# Fitting a nanobody to a helical face of IF-3

This site on bacterial translation initiation factor IF-3 sets small hydrophobic side chains among lysines and acidic residues. A binder has to cover the greasy surface without burying unpaired charges or pressing like charges together. All binding outcomes and structures here come from computation, and none has been measured.

Target sequence: MELARRVGLDLVEISPNAEPPVCKVMDFGKYKYEIQKKAQEAKKKQKVVEIKEIKIRPNIAEGDYGVKLKNARKFIAEGNKVRVSLQFKGREITHNELGFAVIQKFKADMSDVAKVELEPKLEGKQIFLVIIPN

Starting nanobody: QVQLQESGGGLVQPGGSLRLSCAASGFTLSNSNLSWVRQAPGEGREWVSSIFSSDGKPYYADSVKGRFTIARDNVKNTLYLLMDSLKSDDTAVYYCARMDLSTGTLSWGQGTQVTVSS

A model of the two together, with the target as the first chain:
Amino acid sequence: MELARRVGLDLVEISPNAEPPVCKVMDFGKYKYEIQKKAQEAKKKQKVVEIKEIKIRPNIAEGDYGVKLKNARKFIAEGNKVRVSLQFKGREITHNELGFAVIQKFKADMSDVAKVELEPKLEGKQIFLVIIPN
Amino acid sequence: QVQLQESGGGLVQPGGSLRLSCAASGFTLSNSNLSWVRQAPGEGREWVSSIFSSDGKPYYADSVKGRFTIARDNVKNTLYLLMDSLKSDDTAVYYCARMDLSTGTLSWGQGTQVTVSS
């Protein structure tokens, strides 16, 4: 009801995948379906750009690093931004420069499929990196 | 007892070269993330270069790419930093650092001074 008022459409689209058997109704239904499909694809393109977060520890084990990298590659391939964050605990913050080493490695390992939107930056007890497709 | 000892620092003219060494004892280098970090007078510490246990590949800060080479010798249990085309901006105390991947324990050397001046 509310959706129909917003776009000025009636309830002809009960099932978007249905094929009407009547020629004149089929022509109108195909036209509305194609408009709705384009709108869904445009909305999908607008909504699909998300910021995915990947969290890394300064002492991350090599197996876990590989999993994080694989996930980041998947998110980039899907058209998303990826925020890579490295959290320090306790006295780790006193040696935060080694966290930059881990984050710089991740940046380099992603450089074939992603570009940097935000260079690694220390904020509080975290280092952030933001990468985007391309 | 885990220890890291840097050596090879000194005074050099711009454009010159030095090789820093970091001798390790009390552990083997093969199960660690290994780094060089430097600190210029009056400044914070800056990451320079690392070798990661996961892939054995070298990684460099942008400020030293193409000029510095990190290398590991597992037989001598020594980490190296080969520094070429040195600039006055490279003047700093250089530290070797090791992250134990099993414990998260961080070990540092005492540092070696590198001075680049004309």

Numbering runs sequentially along each chain, with no antibody scheme. Each round mutates the template, the best nanobody so far, which is replaced only when a variant comes out ahead.

## The loops around the target helix

Round 1 changes serine 53 to arginine and tyrosine 59 to phenylalanine. Ser53 grazes target Glu62, while Tyr59 lies against target Lys105 and Ala108 and hydrogen-bonds to Asp109. The variant comes out level in the prediction, so the template stays. Arg53 forms a salt bridge with Glu62, and Phe59 loses the hydrogen bond but reaches target Gln104. Gain and loss may cancel, or both may be small.

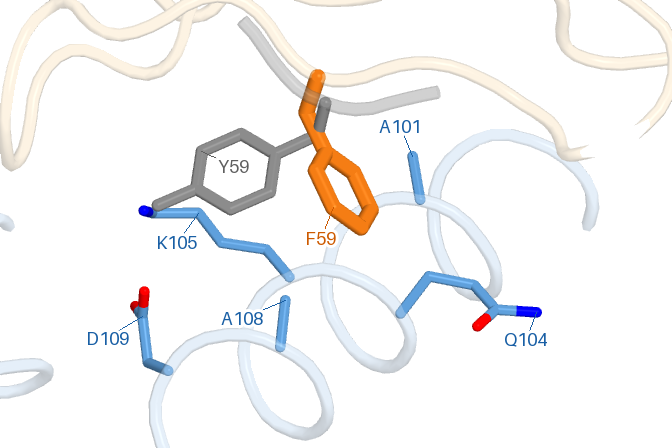
Tyrosine 59 to phenylalanine near target Gln104, Lys105, Ala108 and Asp109, with the old side chain gray, the new one orange and target residues blue. Each close-up shows one of several predicted models, with close polar atoms joined by dashes; a bond that most other predictions lack is treated as absent in the text.

Round 2 changes leucine 29 to isoleucine and leucine 106 to glycine. Leu29 has no lasting contact with the target, and Leu106 rests on target His95 and Leu98. The prediction is again about even. Gly106 only brushes Leu98, but binder Met99 now meets that leucine, perhaps making up the loss.

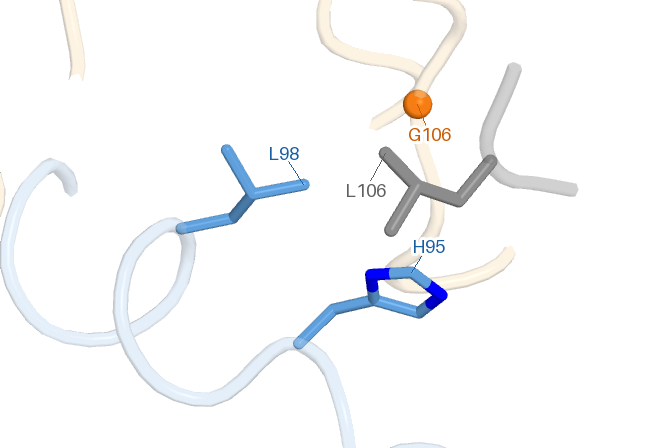
Leucine 106 to glycine beside target His95 and Leu98.

Round 3 changes serine 35 to histidine and glycine 56 to asparagine. Ser35 scarcely reaches target Leu98, and Gly56 lacks a regular partner. The pair comes out ahead in the prediction and enters the template. His35 sits against Leu98, and binder Asp62 gains a salt bridge to target Lys107. Since Asn56 stays off the target, better filling beside Leu98 is the likelier cause, though neither mutation is tested alone.

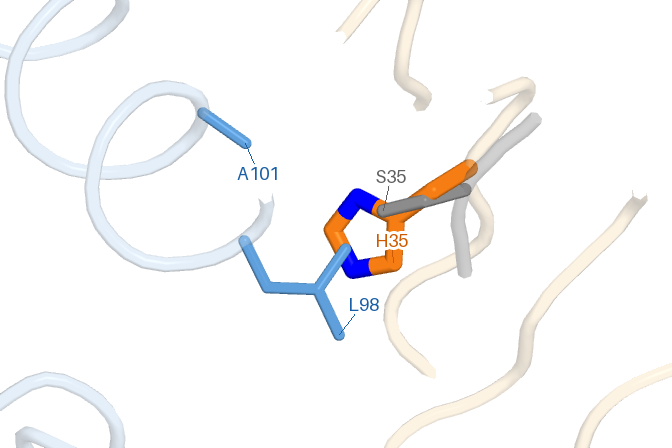
Serine 35 to histidine beside target Leu98 and Ala101.

## CDR2 and the patch at target Ala101

Round 4 changes phenylalanine 52 to lysine and serine 54 to asparagine. Phe52 covers target Ala101, Val102 and Lys105, and Ser54 touches target Glu62. In the prediction this variant falls far behind. It cannot be placed reliably, so its contacts are unknown. A lysine plausibly suits neither the hydrophobic patch nor the positive charge of Lys105.

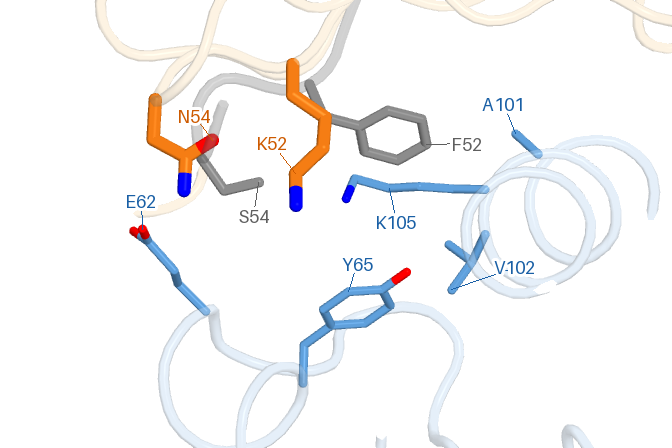
Phenylalanine 52 to lysine and serine 54 to asparagine, overlaid on the template's pose near target Glu62, Ala101, Val102 and Lys105.

Round 5 changes histidine 35 to phenylalanine and phenylalanine 52 to glutamine. His35 contacts target Leu98, and Phe52 spans the Ala101 patch. The result comes out far behind in the prediction, and no dependable binding geometry emerges. Polar glutamine may be a poor substitute for a flat hydrophobic ring, although Phe35 could also contribute.

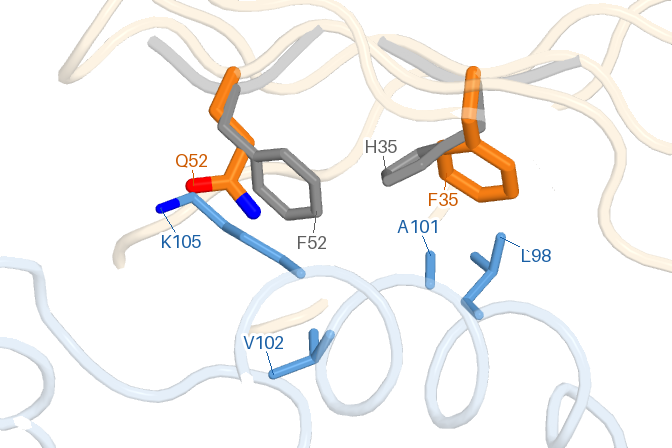
Phenylalanine 52 to glutamine and histidine 35 to phenylalanine, overlaid on the template's pose near target Leu98, Ala101, Val102 and Lys105.

Round 6 changes serine 54 to arginine and tyrosine 59 to tryptophan. Ser54 meets target Glu62, and Tyr59 meets target Lys105, Ala108 and Asp109. The prediction puts the variant level with the template, which stays. The binder shifts: Arg54 finds no stable partner, Trp59 hydrogen-bonds to the backbone of target Ala101, and Phe52 leaves target Ala101 and Val102 for Glu62 and Tyr65. One set of contacts seems to replace another of similar worth.

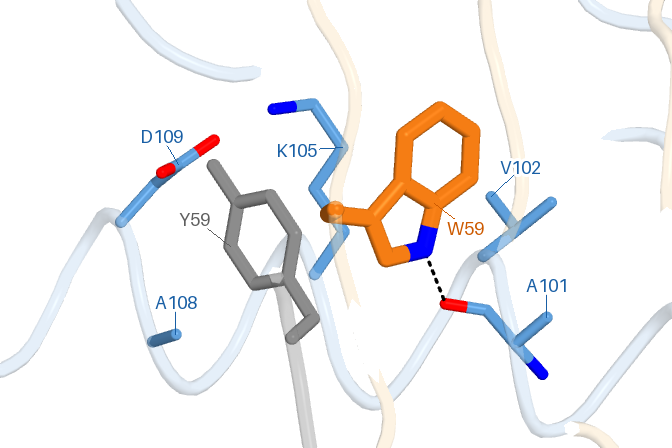
Tyrosine 59 to tryptophan near target Ala101, Lys105, Ala108 and Asp109.

## CDR3 and CDR2 along the helix

Round 7 changes leucine 106 to alanine, shortening a side chain that rests on target His95 and Leu98. It comes out far ahead in the prediction and is carried forward. Ala106 keeps the His95 contact, while binder Ala97 settles against Leu98 and binder Trp108 against His95. Leucine probably crowds these neighbors. A methyl group may give them room while preserving packing or backbone stiffness that glycine lacks.

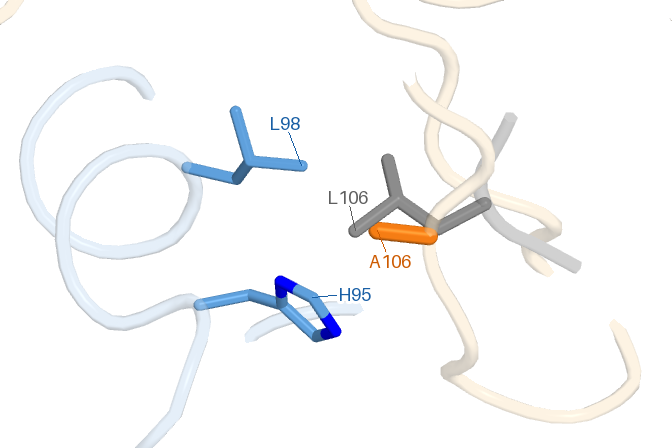
Leucine 106 to alanine beside target His95 and Leu98.

Round 8 changes phenylalanine 52 to glycine and glycine 104 to leucine. Phe52 covers the target's Ala101 patch, and Gly104 skims target Asn59. The prediction leaves this pair far behind, with no trustworthy placement. Removing the ring likely uncovers the patch, and leucine may also strain CDR3.

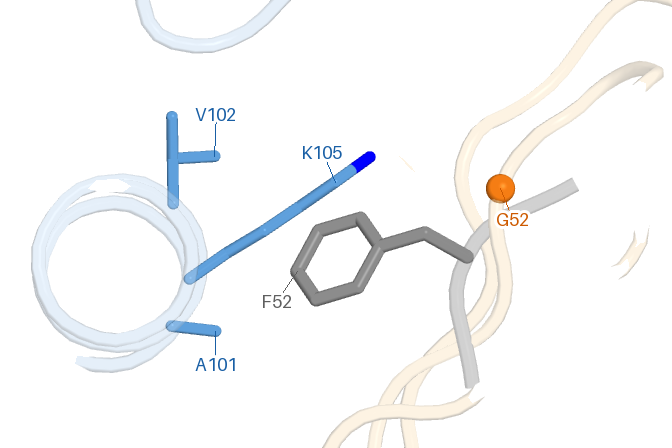
Phenylalanine 52 to glycine near target Ala101, Val102 and Lys105.

Round 9 changes serine 54 to glycine and alanine 97 to leucine. The old residues touch target Glu62 and Leu98, respectively. The variant comes out behind in the prediction. Gly54 hardly reaches Glu62, and although Leu97 still meets Leu98, binder Trp108 no longer does. The larger side chain may displace a useful neighbor.

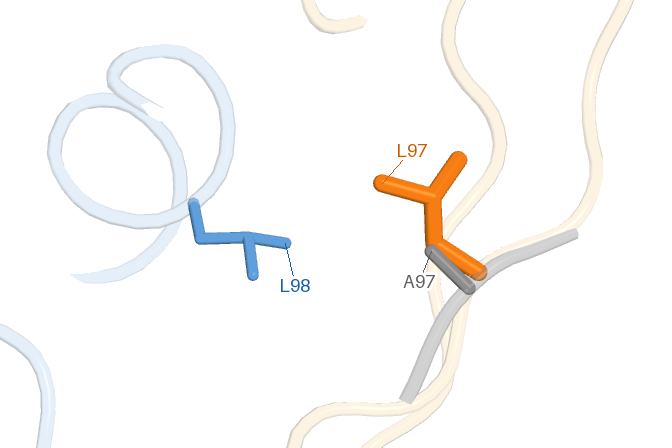
Alanine 97 to leucine beside target Leu98.

Round 10 combines alanine 97 to leucine with leucine 101 to tyrosine. Ala97 touches target Leu98, while Leu101 lies against target Asn59 and makes a backbone hydrogen bond to it. This combination lands far behind in the prediction. Tyr101 keeps both interactions and adds target Pro58, but binder Trp108 again loses Leu98. That repetition suggests crowding by Leu97, though the contacts do not explain the larger drop.

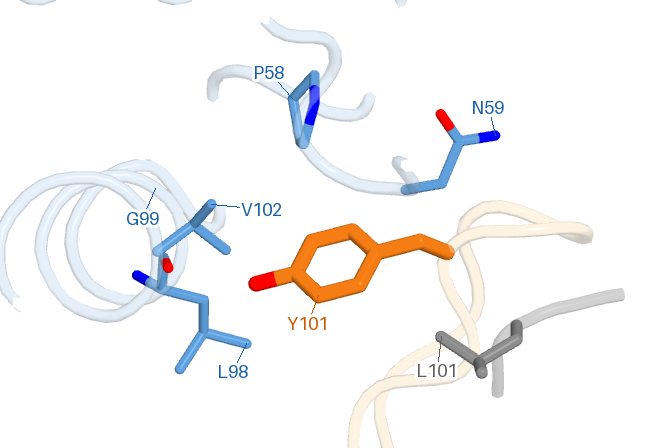
Leucine 101 to tyrosine near target Pro58, Asn59 and Leu98, with the template overlaid on the new pose.

Round 11 changes phenylalanine 52 to tyrosine and aspartate 55 to tryptophan. Phe52 sits on the target's Ala101 patch, and Asp55 forms a salt bridge with target Lys105, close to the like-charged Asp109. The pair comes out far behind in the prediction. Tyr52 retains only Lys105, while Trp55 lies against target Glu62, Tyr65 and Lys105. Either the added hydroxyl or the bulky tryptophan could push the ring off the patch.

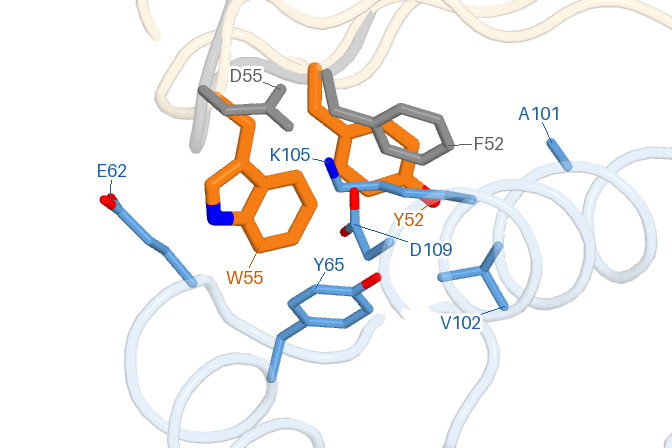
Phenylalanine 52 to tyrosine and aspartate 55 to tryptophan near target Glu62, Tyr65, Ala101 and Lys105.

Round 12 changes serine 50 to threonine and phenylalanine 52 to leucine. Ser50 just brushes target Ala101, on the patch that Phe52 covers. The variant finishes far behind in the prediction. Thr50 adds no contact, and the binder shifts, carrying Leu52 toward target Glu62 and Tyr65 and bringing binder Asp55 near the negative Glu62. Hydrophobicity alone may not replace the shape of a phenyl ring.

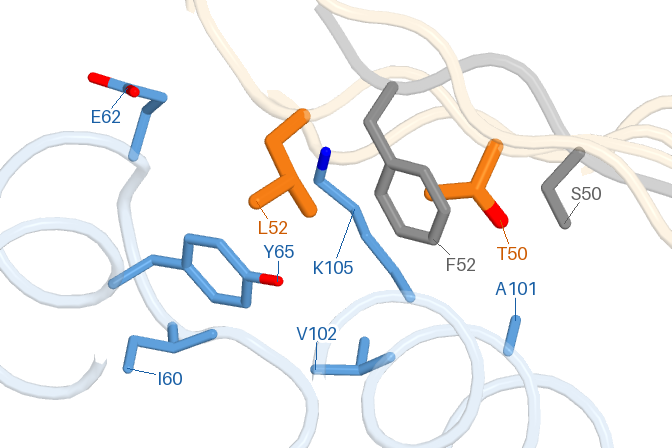
Phenylalanine 52 to leucine and serine 50 to threonine near target Glu62, Tyr65, Ala101 and Lys105.

## The polar rim and the adjoining core

Round 13 changes leucine 29 to phenylalanine and serine 53 to glycine. Neither old residue contacts the target consistently. The variant comes out ahead in the prediction and becomes the template. Both new residues also stay off the target, but binder Lys57 now pairs with target Asp109, and binder Tyr59 hydrogen-bonds to target Lys105. Binder Asp55 leaves both Lys105 and Asp109. An indirect rearrangement of CDR2 may improve the charge matching, and either mutation could be responsible.

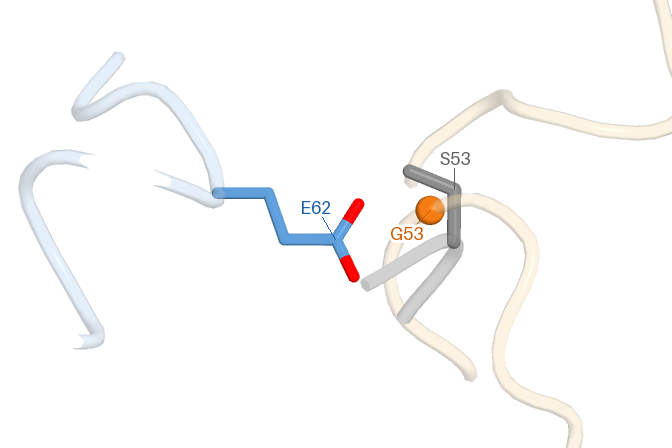
Serine 53 to glycine, shown with target Glu62.

Round 14 changes serine 50 to isoleucine and alanine 97 to valine. Ser50 grazes target Ala101, and Ala97 meets target Leu98. The prediction places the pair far behind. Val97 keeps its contact and Ile50 presses against Ala101, but binder Phe52 loses target Ala101 and Val102, and binder Lys57 loses its salt bridge. The branched side chains may take up room that better contacts need.

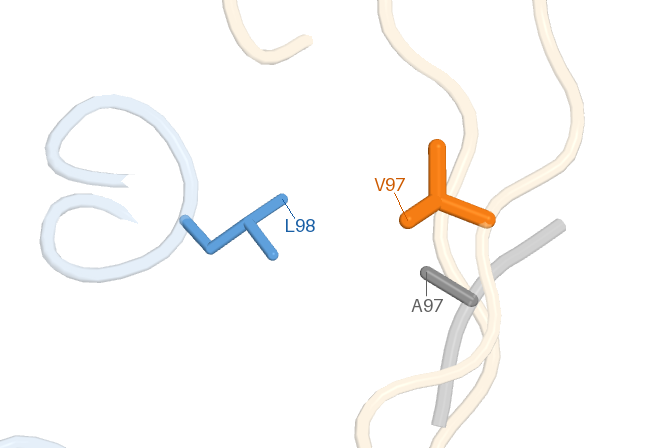
Alanine 97 to valine beside target Leu98.

Round 15 changes tyrosine 59 to arginine and methionine 99 to isoleucine. Tyr59 hydrogen-bonds to target Lys105 and Asp109, while Met99 touches target Pro58, Asn59, His95 and Leu98. The variant comes out far behind in the prediction, and its position on the target is uncertain. Arginine may be repelled by Lys105, or isoleucine may lack methionine's flexible reach.

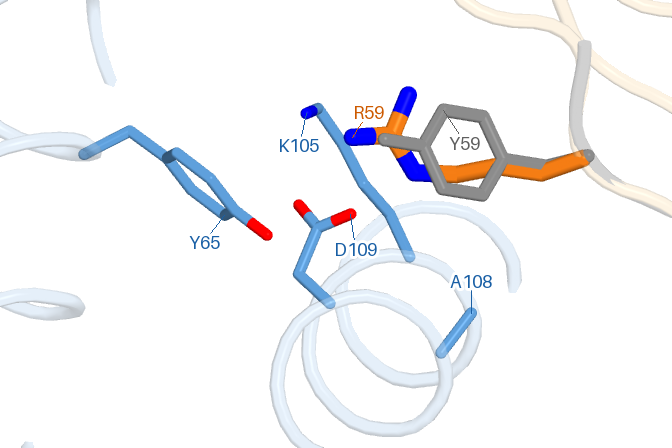
Tyrosine 59 to arginine, overlaid on the template's pose near target Lys105, Ala108 and Asp109.

Round 16 changes glycine 53 to serine and alanine 106 to glycine. Gly53 has no regular target partner, and Ala106 rests on target His95. Together they come out behind in the prediction. Gly106 trades packing for a backbone hydrogen bond to His95. Ser53 stays off the target, but binder Asp55 returns to target Lys105 and Asp109. The lost methyl group, the restored CDR2 arrangement or both may be the cost.

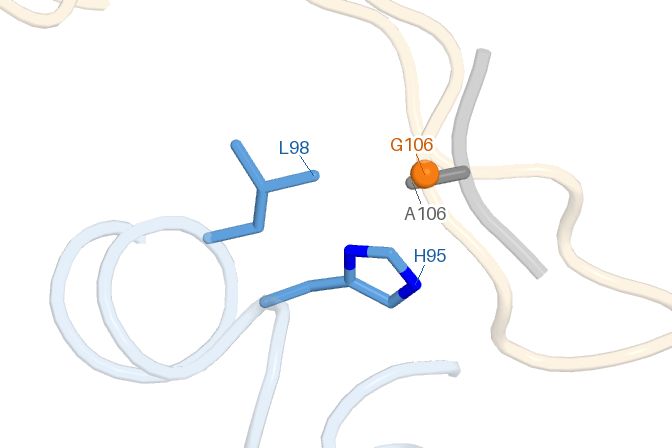
Alanine 106 to glycine beside target His95 and Leu98.

Round 17 changes serine 54 to asparagine and leucine 101 to tryptophan. Ser54 now lacks a lasting contact, and Leu101 holds target Asn59. In the prediction the variant falls behind. Asn54 reaches target Glu62, and Trp101 spreads over target Pro58, Asn59, Phe88, Glu92, Leu98 and Gly99. However, binder Met99 loses Pro58 and binder Gly104 loses its backbone hydrogen bond to target His95, so the wider footprint may disturb the fit of CDR3.

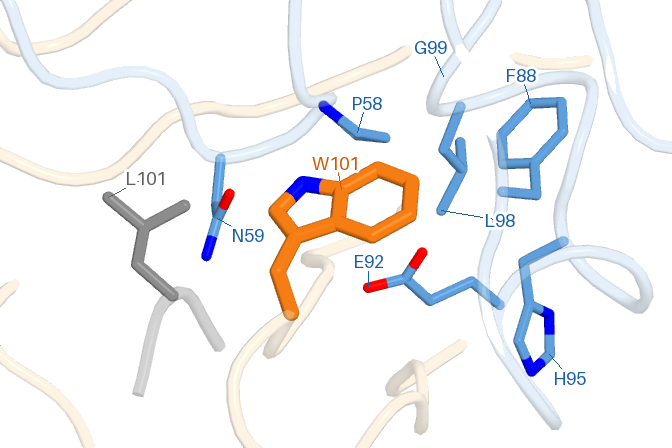
Leucine 101 to tryptophan near target Pro58, Asn59, Phe88 and Glu92, with the template overlaid on the new pose.

## The whole interface

The best design is the round 13 template, which comes out far ahead of the start in the prediction. It carries leucine 29 to phenylalanine, serine 35 to histidine, serine 53 to glycine, glycine 56 to asparagine and leucine 106 to alanine.

Final nanobody: QVQLQESGGGLVQPGGSLRLSCAASGFTFSNSNLHWVRQAPGEGREWVSSIFGSDNKPYYADSVKGRFTIARDNVKNTLYLLMDSLKSDDTAVYYCARMDLSTGTASWGQGTQVTVSS

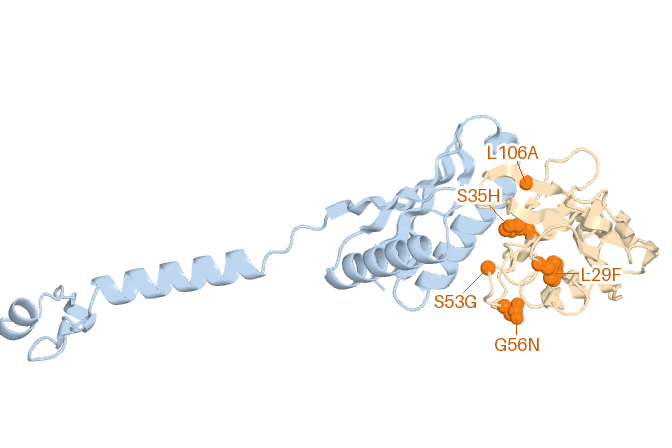
The final complex, with the target pale blue, the binder pale orange and side chains that differ from the start as orange spheres.

The predictions favor a binder with phenylalanine at position 52, covering target Ala101, Val102 and Lys105. Every variant that replaces it falls far behind, although each also carries a second mutation. Around target His95 and Leu98, they favor binder His35, Met99 and Trp108, with small alanines at 97 and 106 that appear to leave these residues room. Only the benefit of Ala106 is shown in isolation.

At the rim, the favored binder pairs Lys57 with target Asp109 and Asp62 with target Lys107, and keeps an aromatic residue at 59. Its CDR3 adds backbone hydrogen bonds from Leu101 to target Asn59 and from Gly104 to target His95. The paired mutations argue against extra bulk at binder positions 50, 97 and 101, and against new positive charges at 52 or 59 beside target Lys105. On this surface, the predictions favor side chains that fit alongside their neighbors over larger ones that displace them.